The target is a VapC family toxin from a type II toxin-antitoxin system of Sphingomonas. The binder is a nanobody, and its site on the toxin spans helical surfaces and adjoining loops.

Target sequence: MIIDTSALVAMFADEPERPRFLLSLSRAQGRLVSAGCWMEFGTVLVRRFGIRTPATVQASFAAALDIQTSPVEERQAAAAALGYATYGRGSGHRACLNFGDCFAYALSKVTGEPLLFKGNDFNHTDLLLAPESAFPR

Starting nanobody: QVQLVESGGGLVQAGGSLRLSCAASGSTSSIRLMGWYRQAPGKQRDFLAVILREIPSIYADSVKGRFTISRDNAKNTAYLQMNSLKVEDTAVYYCAALSRERRGFLYWGQGTQVTVSS

This is the structural model for those sequences.
Amino acid sequence: MIIDTSALVAMFADEPERPRFLLSLSRAQGRLVSAGCWMEFGTVLVRRFGIRTPATVQASFAAALDIQTSPVEERQAAAAALGYATYGRGSGHRACLNFGDCFAYALSKVTGEPLLFKGNDFNHTDLLLAPESAFPR
Amino acid sequence: QVQLVESGGGLVQAGGSLRLSCAASGSTSSIRLMGWYRQAPGKQRDFLAVILREIPSIYADSVKGRFTISRDNAKNTAYLQMNSLKVEDTAVYYCAALSRERRGFLYWGQGTQVTVSS
């Protein structure tokens, strides 16, 4: 299970999607976050929550949910660039991925693991989507 | 709107204990998350602890093992139990709450002074 920044924020901030996302993670054999998404999550903790030492909070959050981070390597960079060319803002595609979305896209693409996210950013991509994130019912 | 009122601050000797309370009123059903922060003289307000439902509470390293956050949902009240207090814990302590009604907005109490004497 690959986790986008949007799902991390939803679970941390106790947004309405949190129970559904926690259930998805409890069923997964692994919980993996791109280092790019992890950095983005840290910036949200600083800006939105006034947490001046976000690494400590992030470490505790990861331990609580059994989340591991993945470094961004060349294979992911290549997948991100191709994903952005196909689905990125200005491509004409309805997915309209931004820069931050590309970290989650690339990791899900290269691993073949389903992506957990909040909102509509990935619904029209070629990714495997976590059932709890796929098109609102 | 949500209003937060802290209480339980005061003067205490090093090694002592205090329990802070934060009573929430108003639109309390919209509160998602409650936490504690502090501001020492001349410093920025800094994170101490946050309650996450169904996930273990998260603490700043400087207070881990000494401070415990808890919440009574029936009373809409958060607590901060502070043990083994140090002079460095001297600060104004603030309760914070996140409401589902306002994205990226924390409600803040007025603060309560904690002073730890050697």

Every structure and outcome here comes from computation rather than measurement. Numbering runs sequentially along each chain, not by an antibody scheme. Substitutions are always in the binder, and each design is compared with the parent sequence, the best so far.

Q: True or false: R103K with G104D would cost the binder some of its binding to the target.

A: False; predicted binding improves, and both substitutions enter the parent sequence. In CDR3, Arg103 has no lasting target contact, whereas Lys103 hydrogen-bonds to target Arg48 through a backbone atom. Asp104, like the glycine before it, only grazes Arg48, though its negative charge may suit that neighbour. Neither substitution can be credited alone.

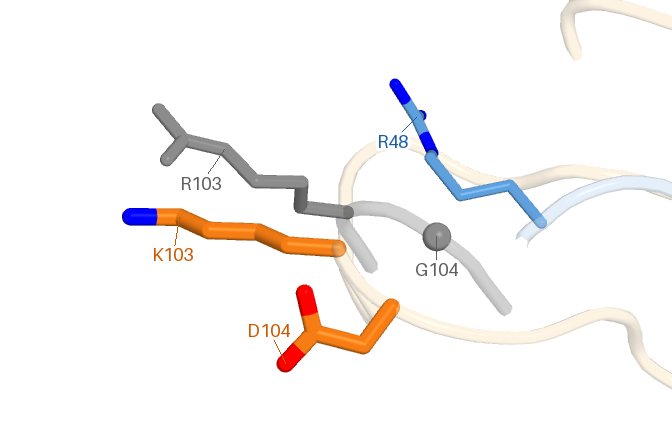
R103K and G104D beside target Arg48, with old side chains gray, new ones orange and target residues blue. Each close-up shows one of several predicted models, with close polar atoms joined by dashes; some don't hold up in repeat predictions, and the text doesn't count them.

Q: Is binding preserved, improved, or reduced following L52F with R53N?

A: Preserved, by prediction, so the parent sequence stays. In CDR2, Leu52 rests against target Phe12 and Phe61, while Phe52 meets Phe12 and Arg18. Asn53 gives up the arginine's salt bridge to target Asp14 and backbone hydrogen bond to Arg18. It also removes a positive charge near Arg18, which may offset those losses.

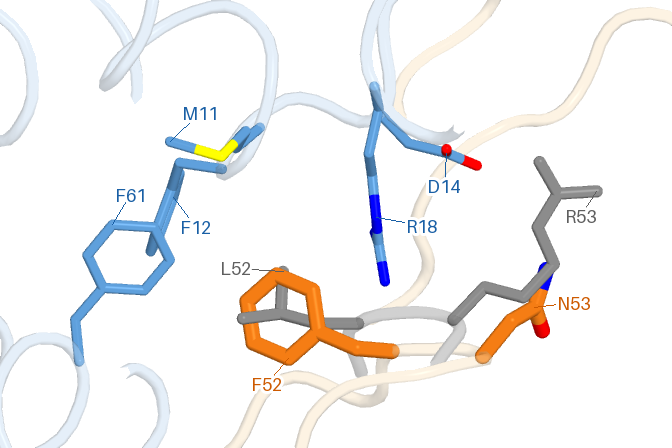
L52F and R53N with target Phe12, Asp14, Arg18 and Phe61.

Q: Summarise the binding consequence of R32L with Y59H.

A: Predicted binding is greatly reduced, and the pair is dropped. In the parent, CDR1 Arg32 lies against target Asp14, and CDR2 Tyr59 just brushes target Thr56. The variant cannot be placed reliably on the target. Losing a positive charge beside an acidic loop is a plausible cause, but the substitutions are not separated.

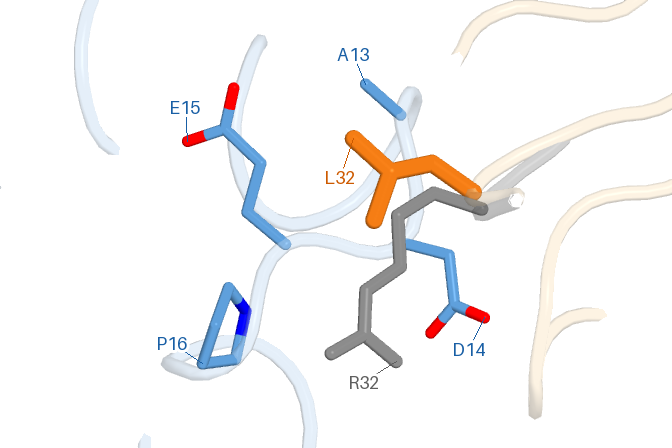
R32L, laid onto the earlier design's pose, with target Ala13, Asp14, Glu15 and Pro16.

Q: Does L98H sacrifice binding strength?

A: No, predicted strength improves, and His98 joins the parent sequence. Both leucine and histidine at this CDR3 position lean on target Phe49. Binder Lys103 also comes near target Lys118, a like charge that is unlikely to help. These contacts leave the gain unexplained.

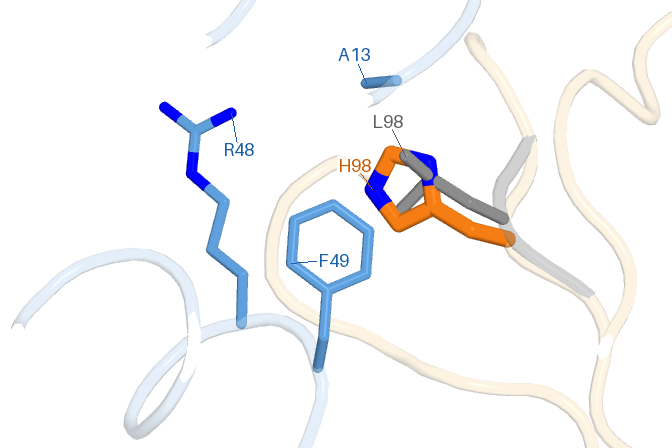
L98H with target Ala13, Arg48 and Phe49.

Q: What is the expected affinity change for H98V?

A: None to speak of, so His98 remains. Valine keeps the contact with target Phe49, although binder Arg100 leaves target Pro16. Since a small aliphatic side chain does about as well, histidine's ring and polarity appear dispensable.

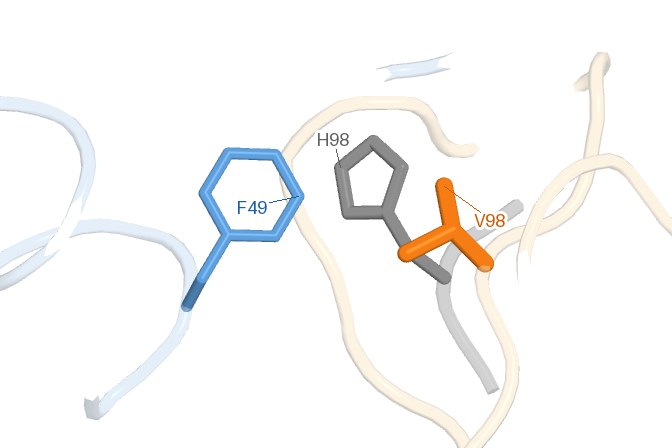
H98V beside target Phe49.

Q: True or false: I55Y with H98I would cost the binder some of its binding.

A: True; the predicted loss is large, and neither is kept. CDR2 Ile55 sits against target Arg18, Leu22 and Leu65, and His98 against Phe49, but the variant's position is uncertain. Isoleucine resembles the valine tolerated at 98, so crowding by Tyr55 is the likelier cause, though it is not tested alone.

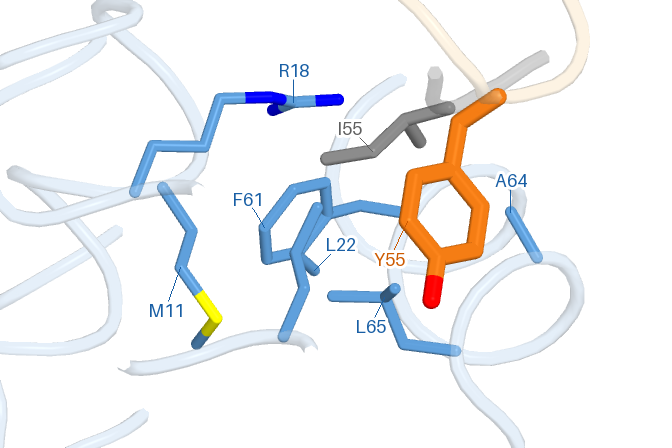
I55Y with target Arg18, Leu22, Phe61 and Leu65.

Q: Is binding preserved, improved, or reduced following L33K with R100W?

A: Sharply reduced in the prediction, so the parent sequence stands. CDR1 Leu33 nestles among target Phe12, Ala13 and Phe49, and CDR3 Arg100 lies against target Pro16. No dependable complex emerges for the variant. Lysine would put a charge in a hydrophobic patch, while tryptophan removes one beside the acidic loop; either could be responsible.

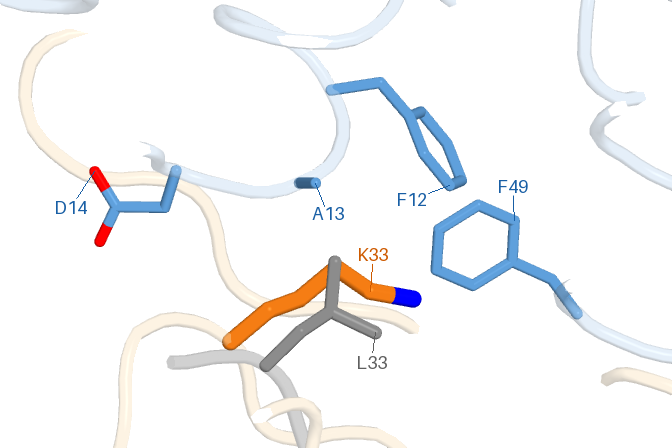
L33K with target Phe12, Ala13, Asp14 and Phe49.

Q: Summarise the binding consequence of L52P.

A: Predicted binding is greatly reduced, and Leu52 stays. Here the leucine contacts target Phe12 and makes a backbone hydrogen bond with Arg18, while the proline variant finds no convincing placement. Proline lacks an amide hydrogen and restricts the backbone, so it may distort CDR2 as well as shorten the side chain's reach.

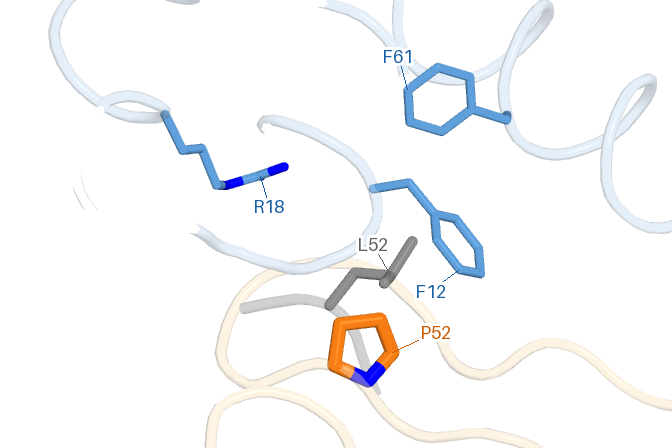
L52P with target Phe12, Arg18 and Phe61.

Q: Does K103Y sacrifice binding strength?

A: Yes, predicted strength falls, and Lys103 is retained. The lysine lies near target Lys118, whereas tyrosine makes no persistent target contact. Removing that like-charge pairing might seem helpful, but binder Arg100 now approaches Lys118 instead. The loop may have rearranged, although the cause of the loss is unclear.

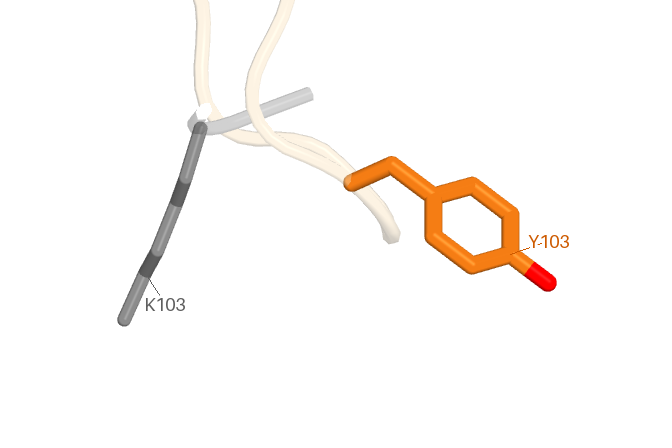
K103Y, with the old binder laid onto the new pose and no target residue near enough to draw.

Q: What is the expected affinity change for I55L?

A: An increase, and Leu55 enters the parent sequence. Isoleucine presses against target Arg18, Leu22 and Leu65; leucine touches these only lightly and also brushes Phe61. Branching farther from the backbone may ease the fit in this largely hydrophobic patch, but lighter contacts do not themselves explain the gain.

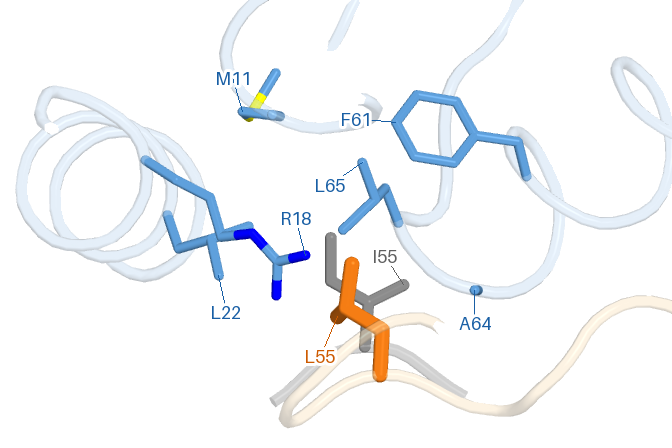
I55L with target Arg18, Leu22, Phe61 and Leu65.

Q: True or false: R32Y would cost the binder some of its binding.

A: True, predicted binding weakens, so Arg32 stays. Arginine lies against target Asp14, whereas tyrosine settles against Ala13. Elsewhere, binder Asp104 loses a salt bridge to target Arg48, and binder Arg53 sits closer to the like-charged target Arg18. Together with the design containing R32L, this suggests that positive charge at 32 suits the acidic loop.

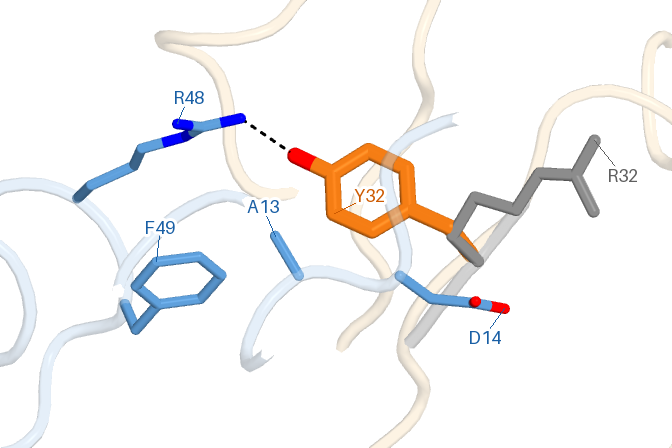
R32Y with target Ala13, Asp14, Arg48 and Phe49.

Q: Is binding preserved, improved, or reduced following F105G?

A: Preserved, as modelled, and the parent sequence is unchanged. CDR3 Phe105 has no stable target contact, and glycine only skims target Arg48, so the ring appears to add little. Binder Arg100 loses its contacts with target Asp14 and Pro16, and binder Asp104 its salt bridge to Arg48. That bridge therefore seems not to be essential.

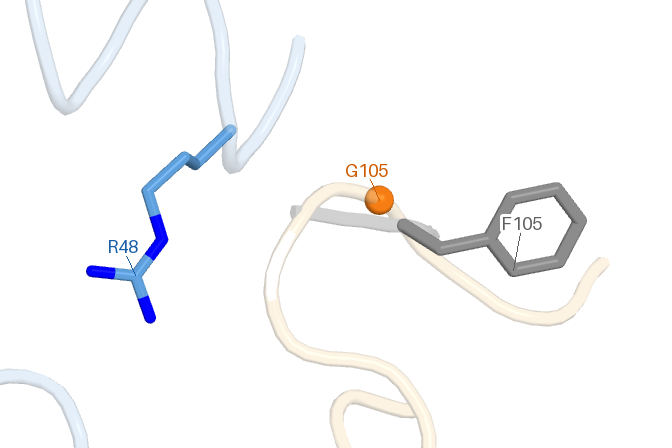
F105G beside target Arg48.

Q: Summarise the binding consequence of I58L.

A: Predicted binding is essentially unaltered, so Ile58 remains. This CDR2 residue lies along a target helix at Val57, Ser60 and Phe61. Leucine keeps those contacts and also reaches target Phe12, suggesting that either branched hydrophobic shape covers the surface adequately.

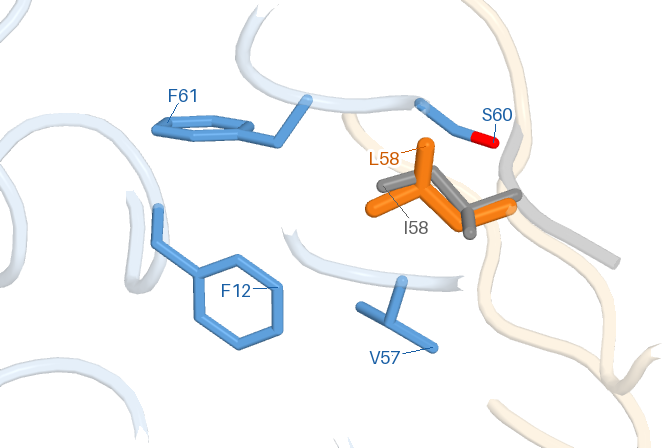
I58L with target Phe12, Val57, Ser60 and Phe61.

Q: Does I58G sacrifice binding strength?

A: Yes, predicted strength drops severely, and the substitution is discarded. Glycine has no side chain to cover target Val57, Ser60 and Phe61, and no trustworthy complex is obtained. With leucine tolerated, the likely requirement is hydrophobic bulk, although glycine may also loosen the backbone.

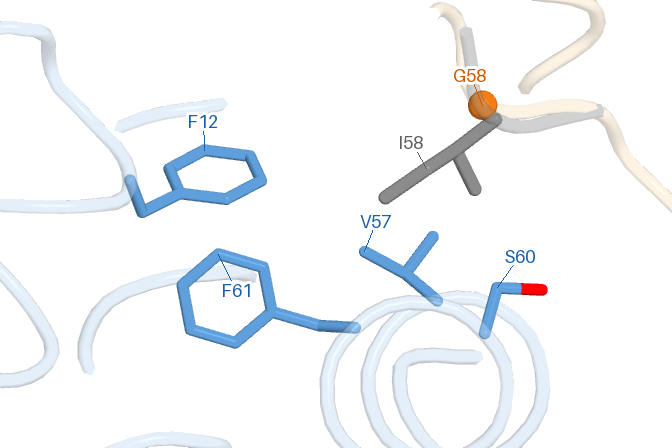
I58G, laid onto the earlier design's pose, with target Phe12, Val57, Ser60 and Phe61.

Q: What is the expected affinity change for R53I?

A: Little or none, so Arg53 stays. Isoleucine keeps the backbone hydrogen bond with target Arg18 and adds contact with Asp14, while binder Leu52 and Pro56 lose touch with target Phe61 and Ala64, respectively. As with the design containing R53N, charge at this position appears unnecessary.

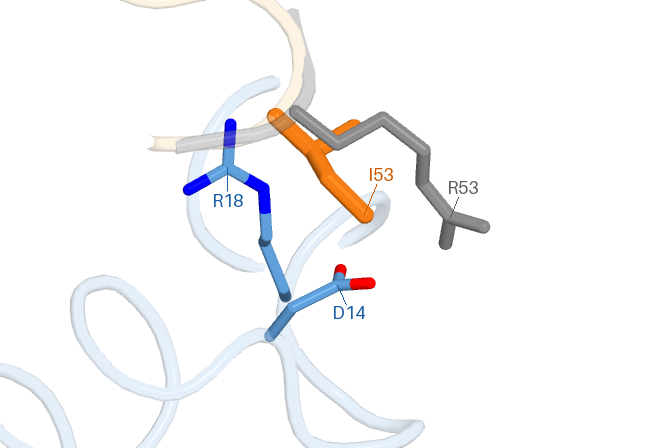
R53I with target Asp14 and Arg18.

The best design overall carries I55L, L98H, R103K and G104D. Its predicted binding is far better than that of the starting nanobody, and its interface is modelled with confidence.

Final sequence: QVQLVESGGGLVQAGGSLRLSCAASGSTSSIRLMGWYRQAPGKQRDFLAVILRELPSIYADSVKGRFTISRDNAKNTAYLQMNSLKVEDTAVYYCAAHSRERKDFLYWGQGTQVTVSS

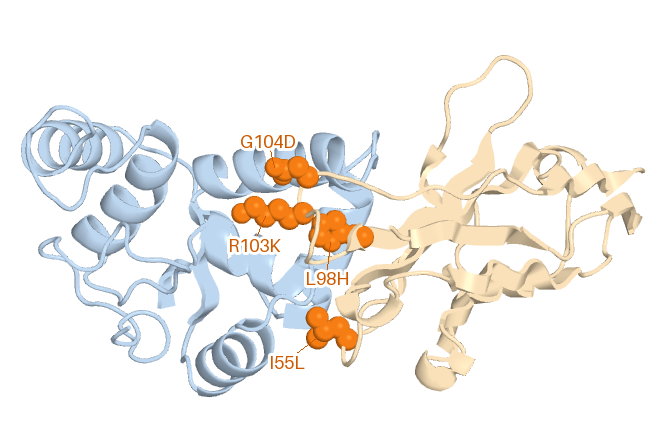
The final complex, with the target pale blue, the binder pale orange and side chains that differ from the start as orange spheres.

The predictions favor a hydrophobic centre, with binder Leu33, Leu52 and Ile58 covering target Phe12, Ala13, Phe49, Val57 and Phe61. Isoleucine or leucine serves at 58, and leucine is preferred to isoleucine at 55. Histidine or valine suits 98, against target Phe49.

Around that centre, they favor arginine at binder position 32 beside target Asp14, and the Lys103 and Asp104 pair beside target Arg48. In the final model, binder His98 also hydrogen-bonds to Arg48, and binder Arg100 meets the loop from Asp14 to Pro16. The framework, never varied here, contributes through Tyr37 at target Phe49, Phe47 at Ile51 and Val57, and Gln44, Arg45 and Asp46 at Arg52. Binder positions 53 and 105 appear permissive.

The predictions argue against proline at 52, glycine at 58, and tyrosine at 32 or 103. They also disfavor R32L with Y59H, I55Y with H98I, and L33K with R100W, though only as pairs.